Mutating a nanobody against UPF0346 protein CEF21_13365

The target is UPF0346 protein CEF21_13365 from Bacillaceae, or possibly one domain of it.

Target sequence: MKSFYHYLMKYRHPKPKDEISRFANHAYMDHSFPKYSDEYHEISDYLELNAGYMESMAVFDEAWDLYKAESNM

Starting nanobody, numbered sequentially along the chain: EVQLVESGGGLVQTGDSLRLSCAASGSDLSLYLAAWFRQAPGKQRELVARVSTSGITGYADFAKVRFTISRDTAKQTVYLQMSSLRPEDTAVYYCAVFRRGLEYWGQGTQVTVSS

Modelled complex:
Amino acid sequence: MKSFYHYLMKYRHPKPKDEISRFANHAYMDHSFPKYSDEYHEISDYLELNAGYMESMAVFDEAWDLYKAESNM
Amino acid sequence: EVQLVESGGGLVQTGDSLRLSCAASGSDLSLYLAAWFRQAPGKQRELVARVSTSGITGYADFAKVRFTISRDTAKQTVYLQMSSLRPEDTAVYYCAVFRRGLEYWGQGTQVTVSS
């Protein structure tokens, strides 16, 4: 199972057209992102405290729920 | 806590259509990402389709043309419309919902497609 960070990286795009792609681009540039965490609250707390680039936490929640759905393959 | 009950499965012929239903209770379905999964005997469970809280859908490659996920929040129900069914679609189909690290699953409904 890949981590949330590595799942999110598939949404990176040089010309992002949606909130998740913009989030992925910013997270890629965020050197301190907790790349190996699989814990919702650890990543949520990190983003609220450290990620001024977040358009909203709803973007993270949607990306997380997609990750969990697709990780249950 | 959310409880999910799938229905609508059964034995059908190649080329038939079938609609699966997933009734949710215990919480408001509109708060959750909803998904359908399937598992054939001896195979890993695989995502079929999902719909986000904002209504954005996604499908596995085998499902993109033939299957449609939808939800009716007034009826608290998630649907999977399946068309042009093939024997390889034979599996137990599961409904699941996801929110903020929580996940809830139904017990599944069997779909069998004969040639």

All structures and binding effects described here were computed, not measured.

The first variant was L33K+I56M+F98Y. In the binder, Leu33 of CDR1 lay against the target's helical Asp65 and Leu66, Ile56 of CDR2 grazed target Glu62, and Phe98 of CDR3 rested on target Asp65, Lys68 and Ala69. Put simply, these mutations were predicted to make the binder stick far less tightly. No reliable binding pose emerged. A charged lysine may have been ill-suited to covering a leucine, but the mutations could not be judged separately. The starting design remained the parent sequence, the best so far and the basis for the next variant.

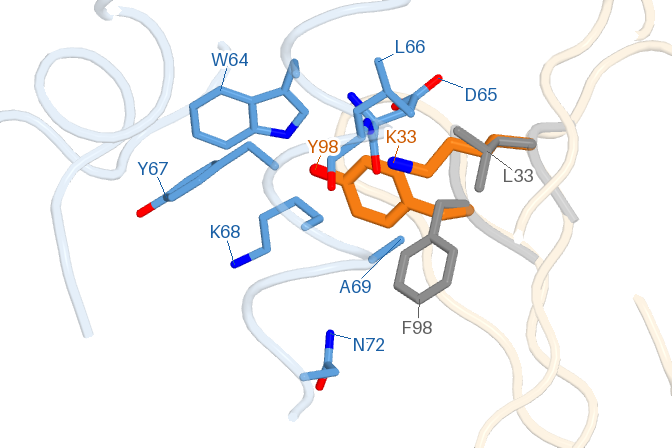
L33K and F98Y overlaid on the parent's pose near target Asp65, Leu66, Lys68 and Ala69, with old side chains gray, new ones orange and target residues blue. Each close-up shows one of several predicted models, with close polar atoms joined by dashes; the text counts only contacts that most of the models share.

F98N replaced only the binder's Phe98, the ring over target Asp65, Lys68 and Ala69. This variant was predicted to bind much less strongly and was dropped. It could not be placed on the target with confidence, suggesting that in this sequence a small amide could not make up for the ring's broad packing.

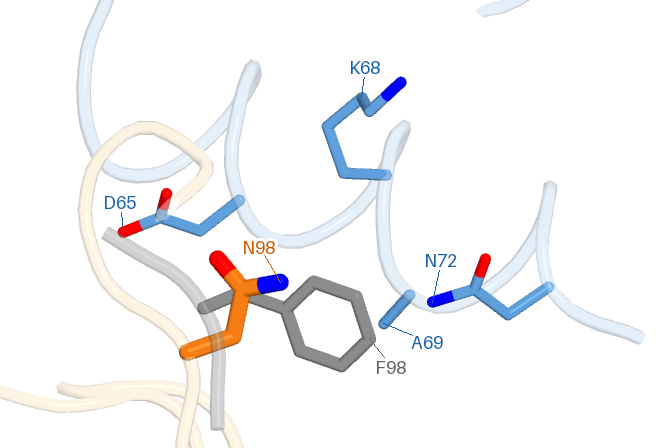
F98N beside target Asp65, Lys68, Ala69 and Asn72.

G101N added a side chain to CDR3, where Gly101 only brushed target Tyr40, Trp64 and Asp65. It was expected to be beneficial for binding relative to the parent sequence, and was carried forward. Asn101 hydrogen-bonded to target His41. The neighboring Arg100 gained a hydrogen bond to target Tyr40 and another, through its backbone, to target Trp64, although binder Phe98 lost its packing on target Asp65. The amide seems to have reached a partner that glycine could not, helping to seat the loop.

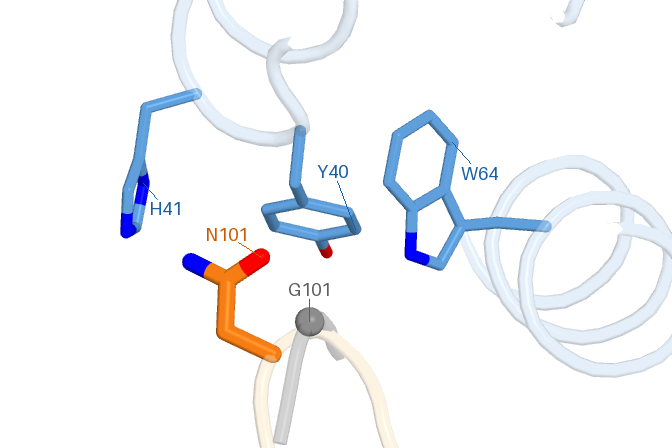
G101N beside target Tyr40, His41 and Trp64.

F98D put an acid in place of the binder's Phe98, which now lay on target Lys68, Ala69 and Asn72. Put simply, it was expected to loosen binding greatly, and it was discarded. The modelled complex was unreliable. Aspartate gave up the ring's surface and may also have been repelled by target Asp65.

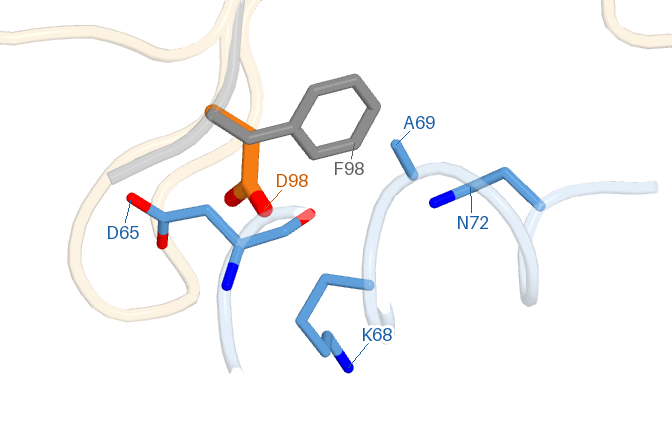
F98D overlaid on the parent's pose near target Asp65, Lys68, Ala69 and Asn72.

S52Q lengthened Ser52 in CDR2, which touched and hydrogen-bonded to target Glu62. The variant was predicted to bind more strongly and became the parent sequence. Gln52 leaned on target Leu66 instead. The serine's hydrogen bond disappeared, as did those from binder Ser54 to target Glu62 and from binder Glu103 to target Asn72. Covering a nonpolar side chain may have been worth more than these bonds, since water competes well for exposed polar groups.

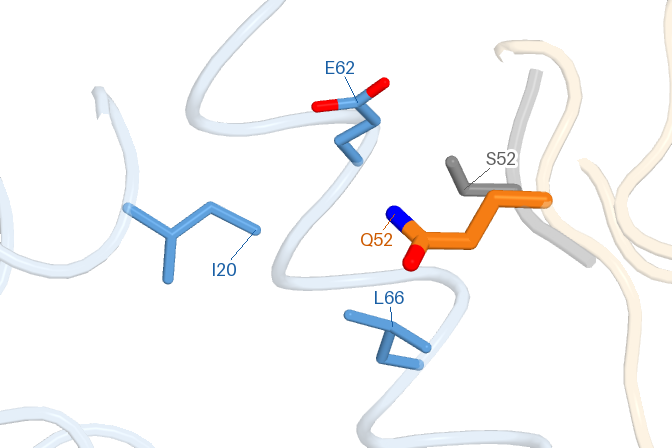
S52Q beside target Ile20, Glu62 and Leu66.

R50L+F98N+R99H changed CDR2 and CDR3 together. The binder's Arg50 lay against target Leu66 and formed a salt bridge with target Glu70, Phe98 covered target Lys68 and Ala69, and Arg99 scarcely reached target Asp65. The combination was computed to be beneficial for binding and replaced the parent sequence. Leu50 kept the Leu66 contact without the salt bridge. Asn98 hydrogen-bonded to the backbone of target Asp65 and touched target Met73, while His99 lay against target Asp61 and hydrogen-bonded to Asp65.

Elsewhere, binder Leu33 gained target Ala69 and framework Phe37 gained target Met73. Framework Arg45 switched to bonding target Asn72 through its backbone, and Trp105 lost contact with that residue. No single mutation could be credited. F98N alone had been predicted to do great harm, so its effect apparently depended on the surrounding sequence.

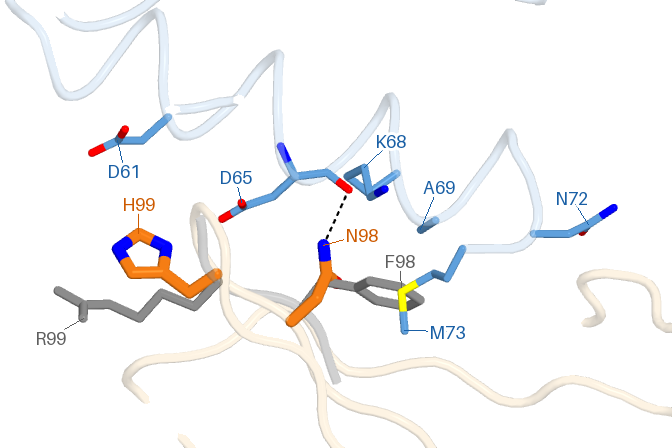
F98N and R99H beside target Asp61, Asp65, Lys68, Ala69, Asn72 and Met73.

L33F enlarged the binder's Leu33, which sat against target Asp65, Leu66 and Ala69. Put simply, it was predicted to make the binder stick much less tightly, and it was not kept. No dependable pose was found. Phenylalanine is also hydrophobic, so the likely problem was fitting a rigid ring among these neighbors.

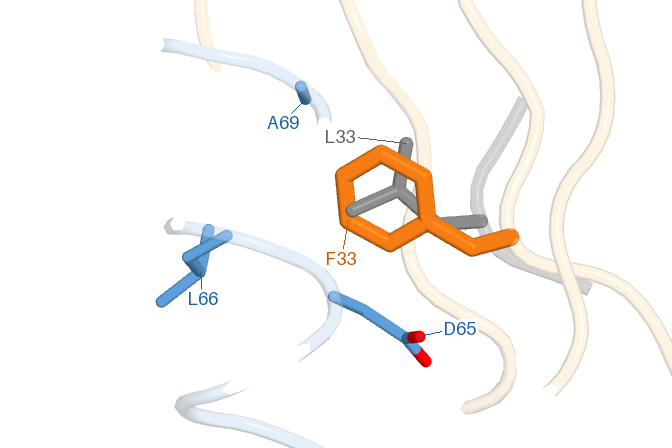
L33F beside target Asp65, Leu66 and Ala69.

H99Y replaced the binder's His99, which touched target Asp61 and hydrogen-bonded to target Asp65. The variant was expected to bind far less strongly and was set aside. Its position on the target was uncertain. Tyrosine can donate a hydrogen bond too, but its hydroxyl may have extended beyond the spot that histidine served.

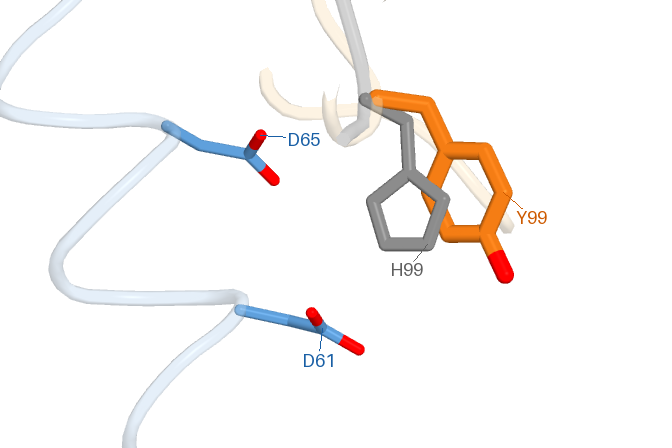
H99Y beside target Asp61 and Asp65.

H99K placed a positive charge at the same position, where histidine met target Asp61 and Asp65. Relative to the parent sequence, it was predicted to be detrimental to binding, though less so than tyrosine, and His99 stayed. Lys99 made only glancing contact with Asp65, as the original arginine had. Histidine's compact shape therefore seemed to matter more than a charge opposite to the target's.

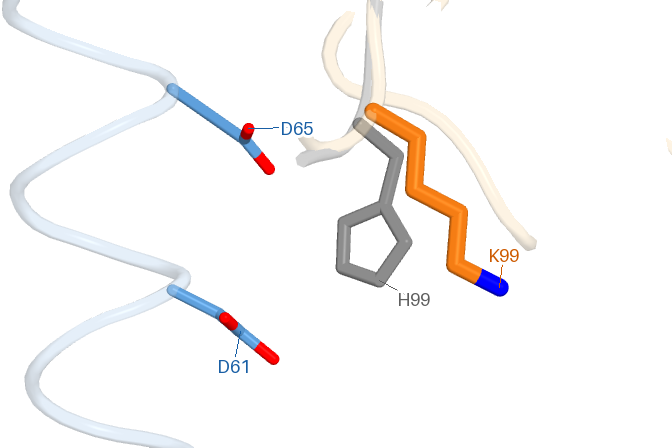
H99K beside target Asp61 and Asp65.

L33I+L50P+S54A altered the binder's Leu33, on target Asp65, Leu66 and Ala69, its Leu50, also on Leu66, and its Ser54, which had no lasting contact. Put simply, the trio was expected to weaken binding sharply, and it was rejected. It yielded no trustworthy pose. Proline may have disturbed the strand entering CDR2, and isoleucine branches differently from leucine, but neither effect was isolated.

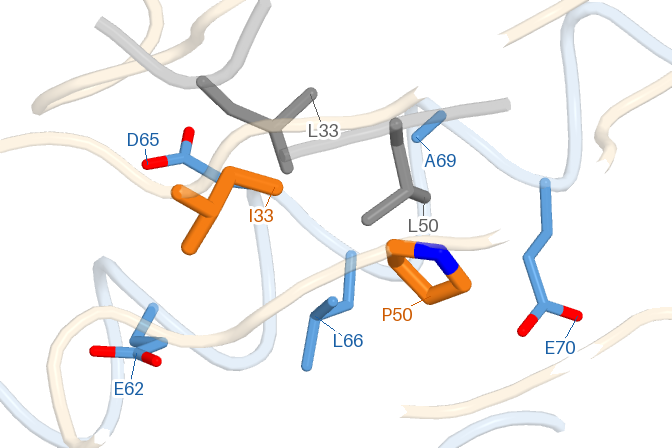
L33I and L50P beside target Glu62, Asp65, Leu66, Ala69 and Glu70.

L50D changed only the binder's Leu50, which rested on target Leu66. The variant was predicted to bind much less strongly, so the leucine was retained. The complex could not be modelled reliably. Aspartate would have removed a hydrophobic contact while bringing negative charge near target Glu70.

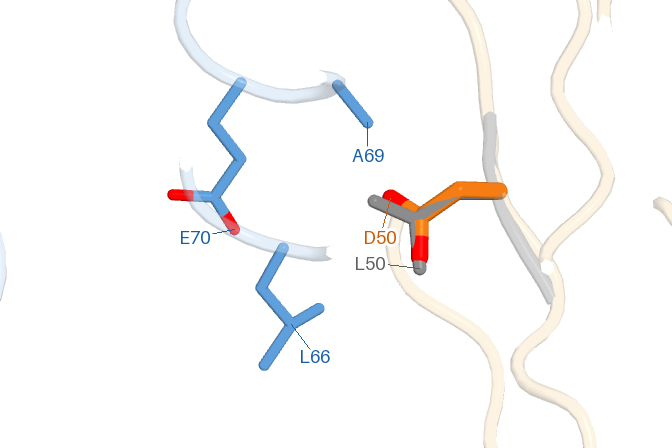
L50D overlaid on the parent's pose near target Leu66, Ala69 and Glu70.

L33Y introduced a phenolic ring where the binder's Leu33 met target Asp65, Leu66 and Ala69. It was computed to be highly detrimental to binding and was not adopted. As with L33F, no clear pose emerged, consistent with little room for a ring in this parent sequence.

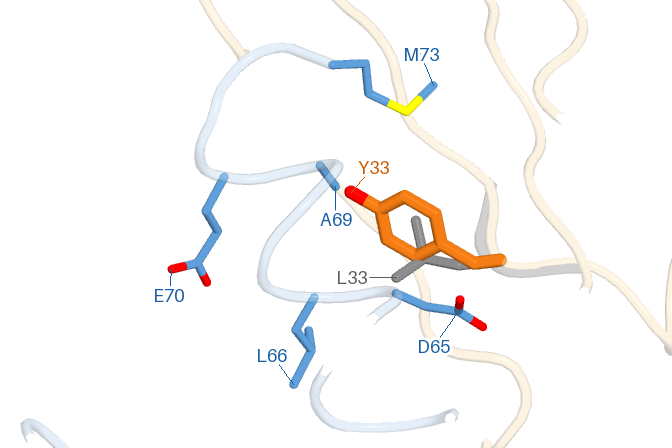
L33Y overlaid on the parent's pose near target Asp65, Leu66, Ala69, Glu70 and Met73.

L33F+L50K+N101D replaced both binder leucines that touched target Leu66, along with Asn101, the hydrogen-bond partner of target His41. Put simply, the set was predicted to make the binder hold on far less tightly, and the parent sequence stood. The variant had no convincing placement. L33F alone had done similar damage, so little could be learned about the two new charges.

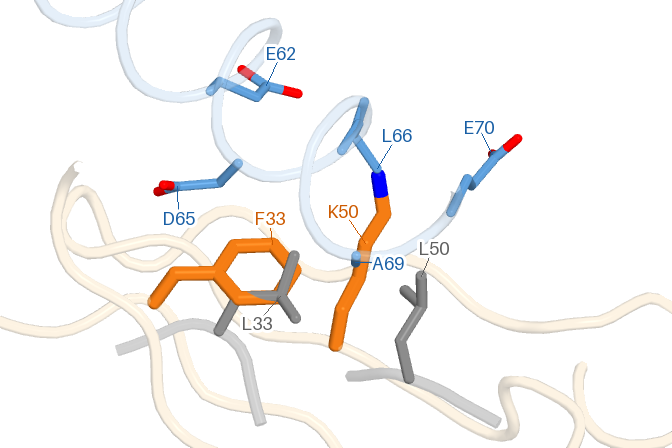
L33F and L50K beside target Glu62, Asp65, Leu66, Ala69 and Glu70.

L33F+L50S+N98F changed the same leucines over target Leu66 and also the binder's Asn98, which bonded to the backbone of target Asp65 and touched target Met73. The variant was expected to bind much less strongly and was dropped, although it did adopt a pose. Phe33 lay on target Asp65, Leu66 and Ala69, Phe98 covered target Asp65, Lys68 and Ala69, and Ser50 made no steady contact.

Binder Thr53 gained hydrogen bonds to target Glu62, and binder Leu47 shifted from target Glu70 to Met73. Binder Phe37 lost Met73, and Arg45 lost its backbone bond to target Asn72. A ring could thus fit at position 33, perhaps because serine made room, but the new contacts apparently did not repay those lost.

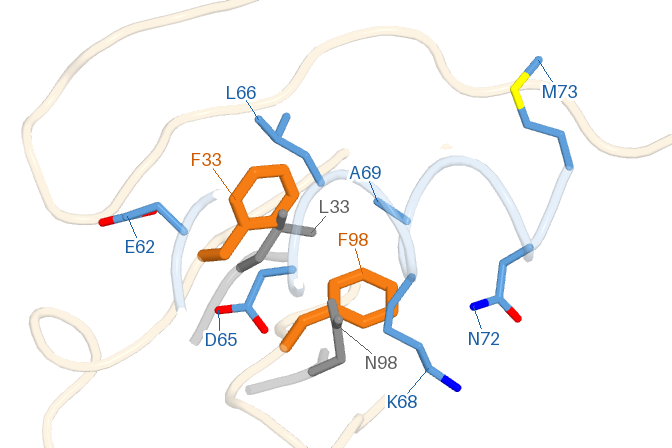
L33F and N98F beside target Glu62, Asp65, Leu66, Lys68, Ala69, Asn72 and Met73.

R100N shortened the binder's Arg100. This residue lay against target Tyr40 and Asp61, forming a hydrogen bond with the first and a salt bridge with the second, while its backbone bonded to target Trp64 and Asp65. The mutation was predicted to be very detrimental to binding and was discarded. No credible pose remained, presumably because asparagine had neither the reach nor the charge to anchor CDR3.

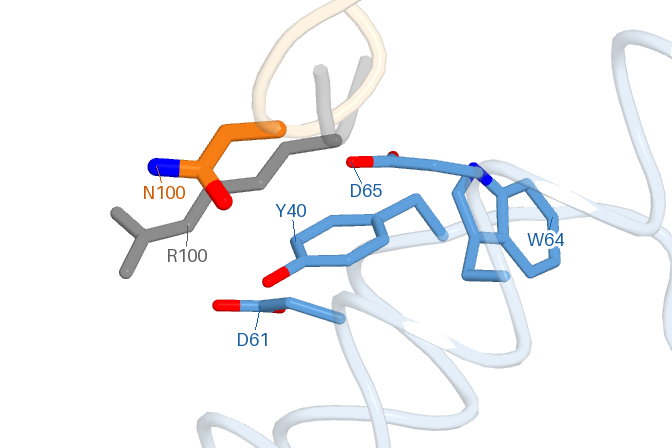
R100N overlaid on the parent's pose near target Tyr40, Asp61, Trp64 and Asp65.

A96V enlarged the binder's Ala96, at the base of CDR3, which just grazed target Met73. Put simply, it was expected to loosen the binder's hold greatly, and alanine was kept. Val96 made no stable target contact. Binder Leu47 moved from target Glu70 to Met73, Phe37 lost target Ala69, and Arg45 lost its backbone bond to target Asn72. The branched side chain may have indirectly shifted how the target's terminal loop met the framework.

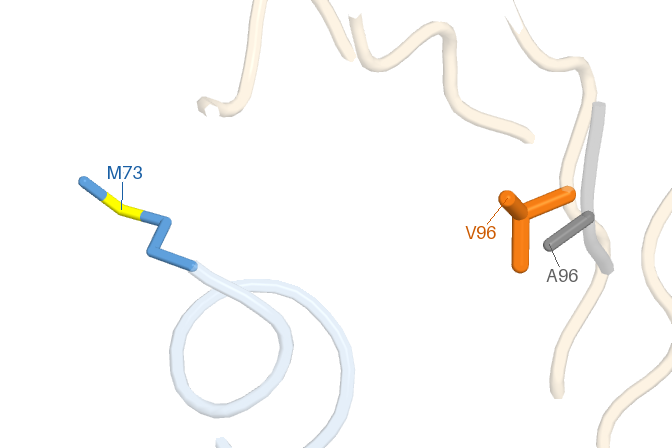
A96V beside target Met73.

N98E put a longer, acidic side chain where the binder's Asn98 bonded to the backbone of target Asp65 and touched target Met73. The variant was computed to bind far less strongly and was not carried forward. Glu98 touched target Asp65, Lys68 and Met73 and formed a salt bridge with Lys68, but its charge sat close to that of Asp65.

Binder Ala96 gained packing on Met73, and Asn101 left target His41 for Trp64 and Lys68. Binder Arg100 lost its hydrogen bonds to target Tyr40 and Trp64. Repulsion and a rearranged loop plausibly outweighed the salt bridge, in keeping with the result for F98D.

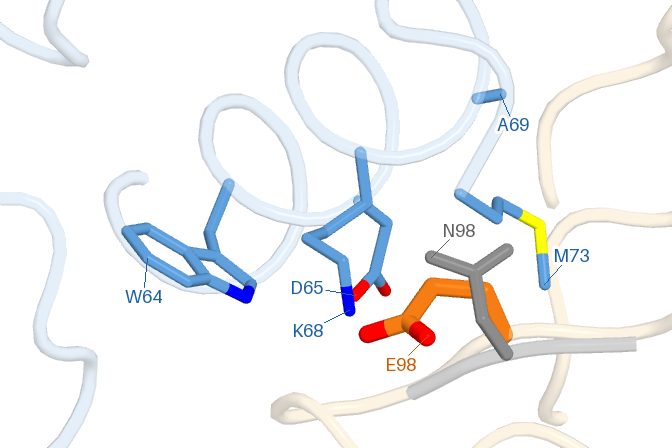
N98E beside target Trp64, Asp65, Lys68, Ala69 and Met73.

S54R placed a long, basic side chain in CDR2, where Ser54 had no persistent target contact. It was predicted to be roughly neutral for binding relative to the parent sequence, which was retained. Arg54 formed salt bridges with target Glu19 and Glu62. The costs of shedding water and restraining a flexible side chain may have cancelled their benefit.

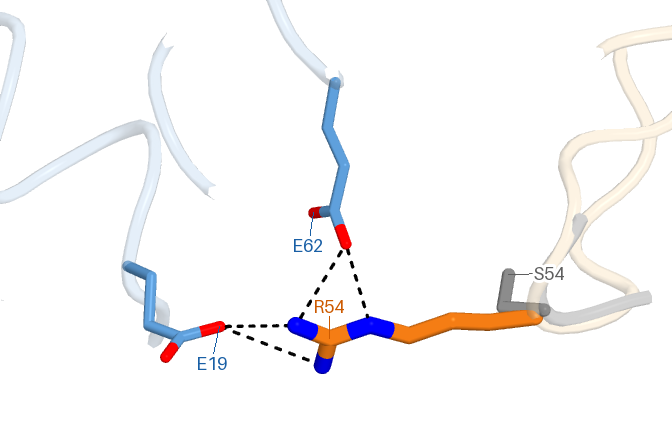
S54R beside target Glu19 and Glu62.

The best design overall was R50L+S52Q+F98N+R99H+G101N. It had a confidently modelled interface and was predicted to bind far better than the starting nanobody.

Final sequence: EVQLVESGGGLVQTGDSLRLSCAASGSDLSLYLAAWFRQAPGKQRELVALVQTSGITGYADFAKVRFTISRDTAKQTVYLQMSSLRPEDTAVYYCAVNHRNLEYWGQGTQVTVSS

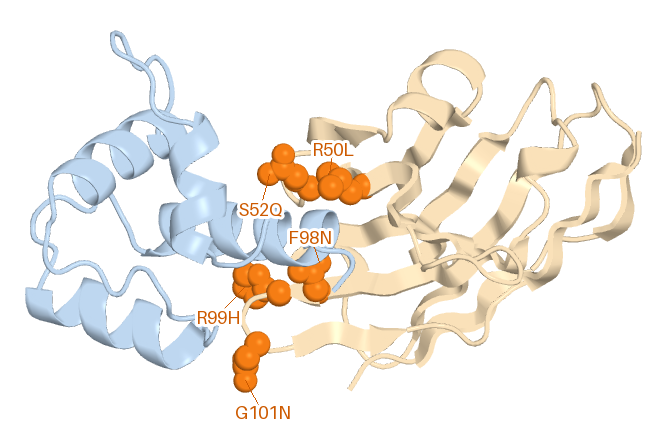
The final complex, with the target pale blue, the binder pale orange and side chains that differ from the start as orange spheres.

For this target, the predictions favor close packing over helical Leu66 and Ala69, supplied by leucines at binder positions 33 and 50, with Gln52 also covering Leu66. Along the target's polar stretch, they favor a well-placed set of CDR3 side chains: Asn98 for the Asp65 backbone, compact His99 for Asp61 and Asp65, long, positive Arg100 for Tyr40 and Asp61, and Asn101 for His41. Asn98 was favored only in company with other mutations. The binder's framework Phe37, Arg45, Leu47 and Trp105, together with Glu103, hold the target's end from Ala69 to Met73, and a small Ala96 appears to preserve that fit.

The predictions argue against aromatic rings at binder position 33, acids at 50 or 98, longer side chains at 99, asparagine at 100 and valine at 96. They also give little reason to add salt bridges for their own sake, since the new ones at positions 54 and 98 brought no predicted gain in binding.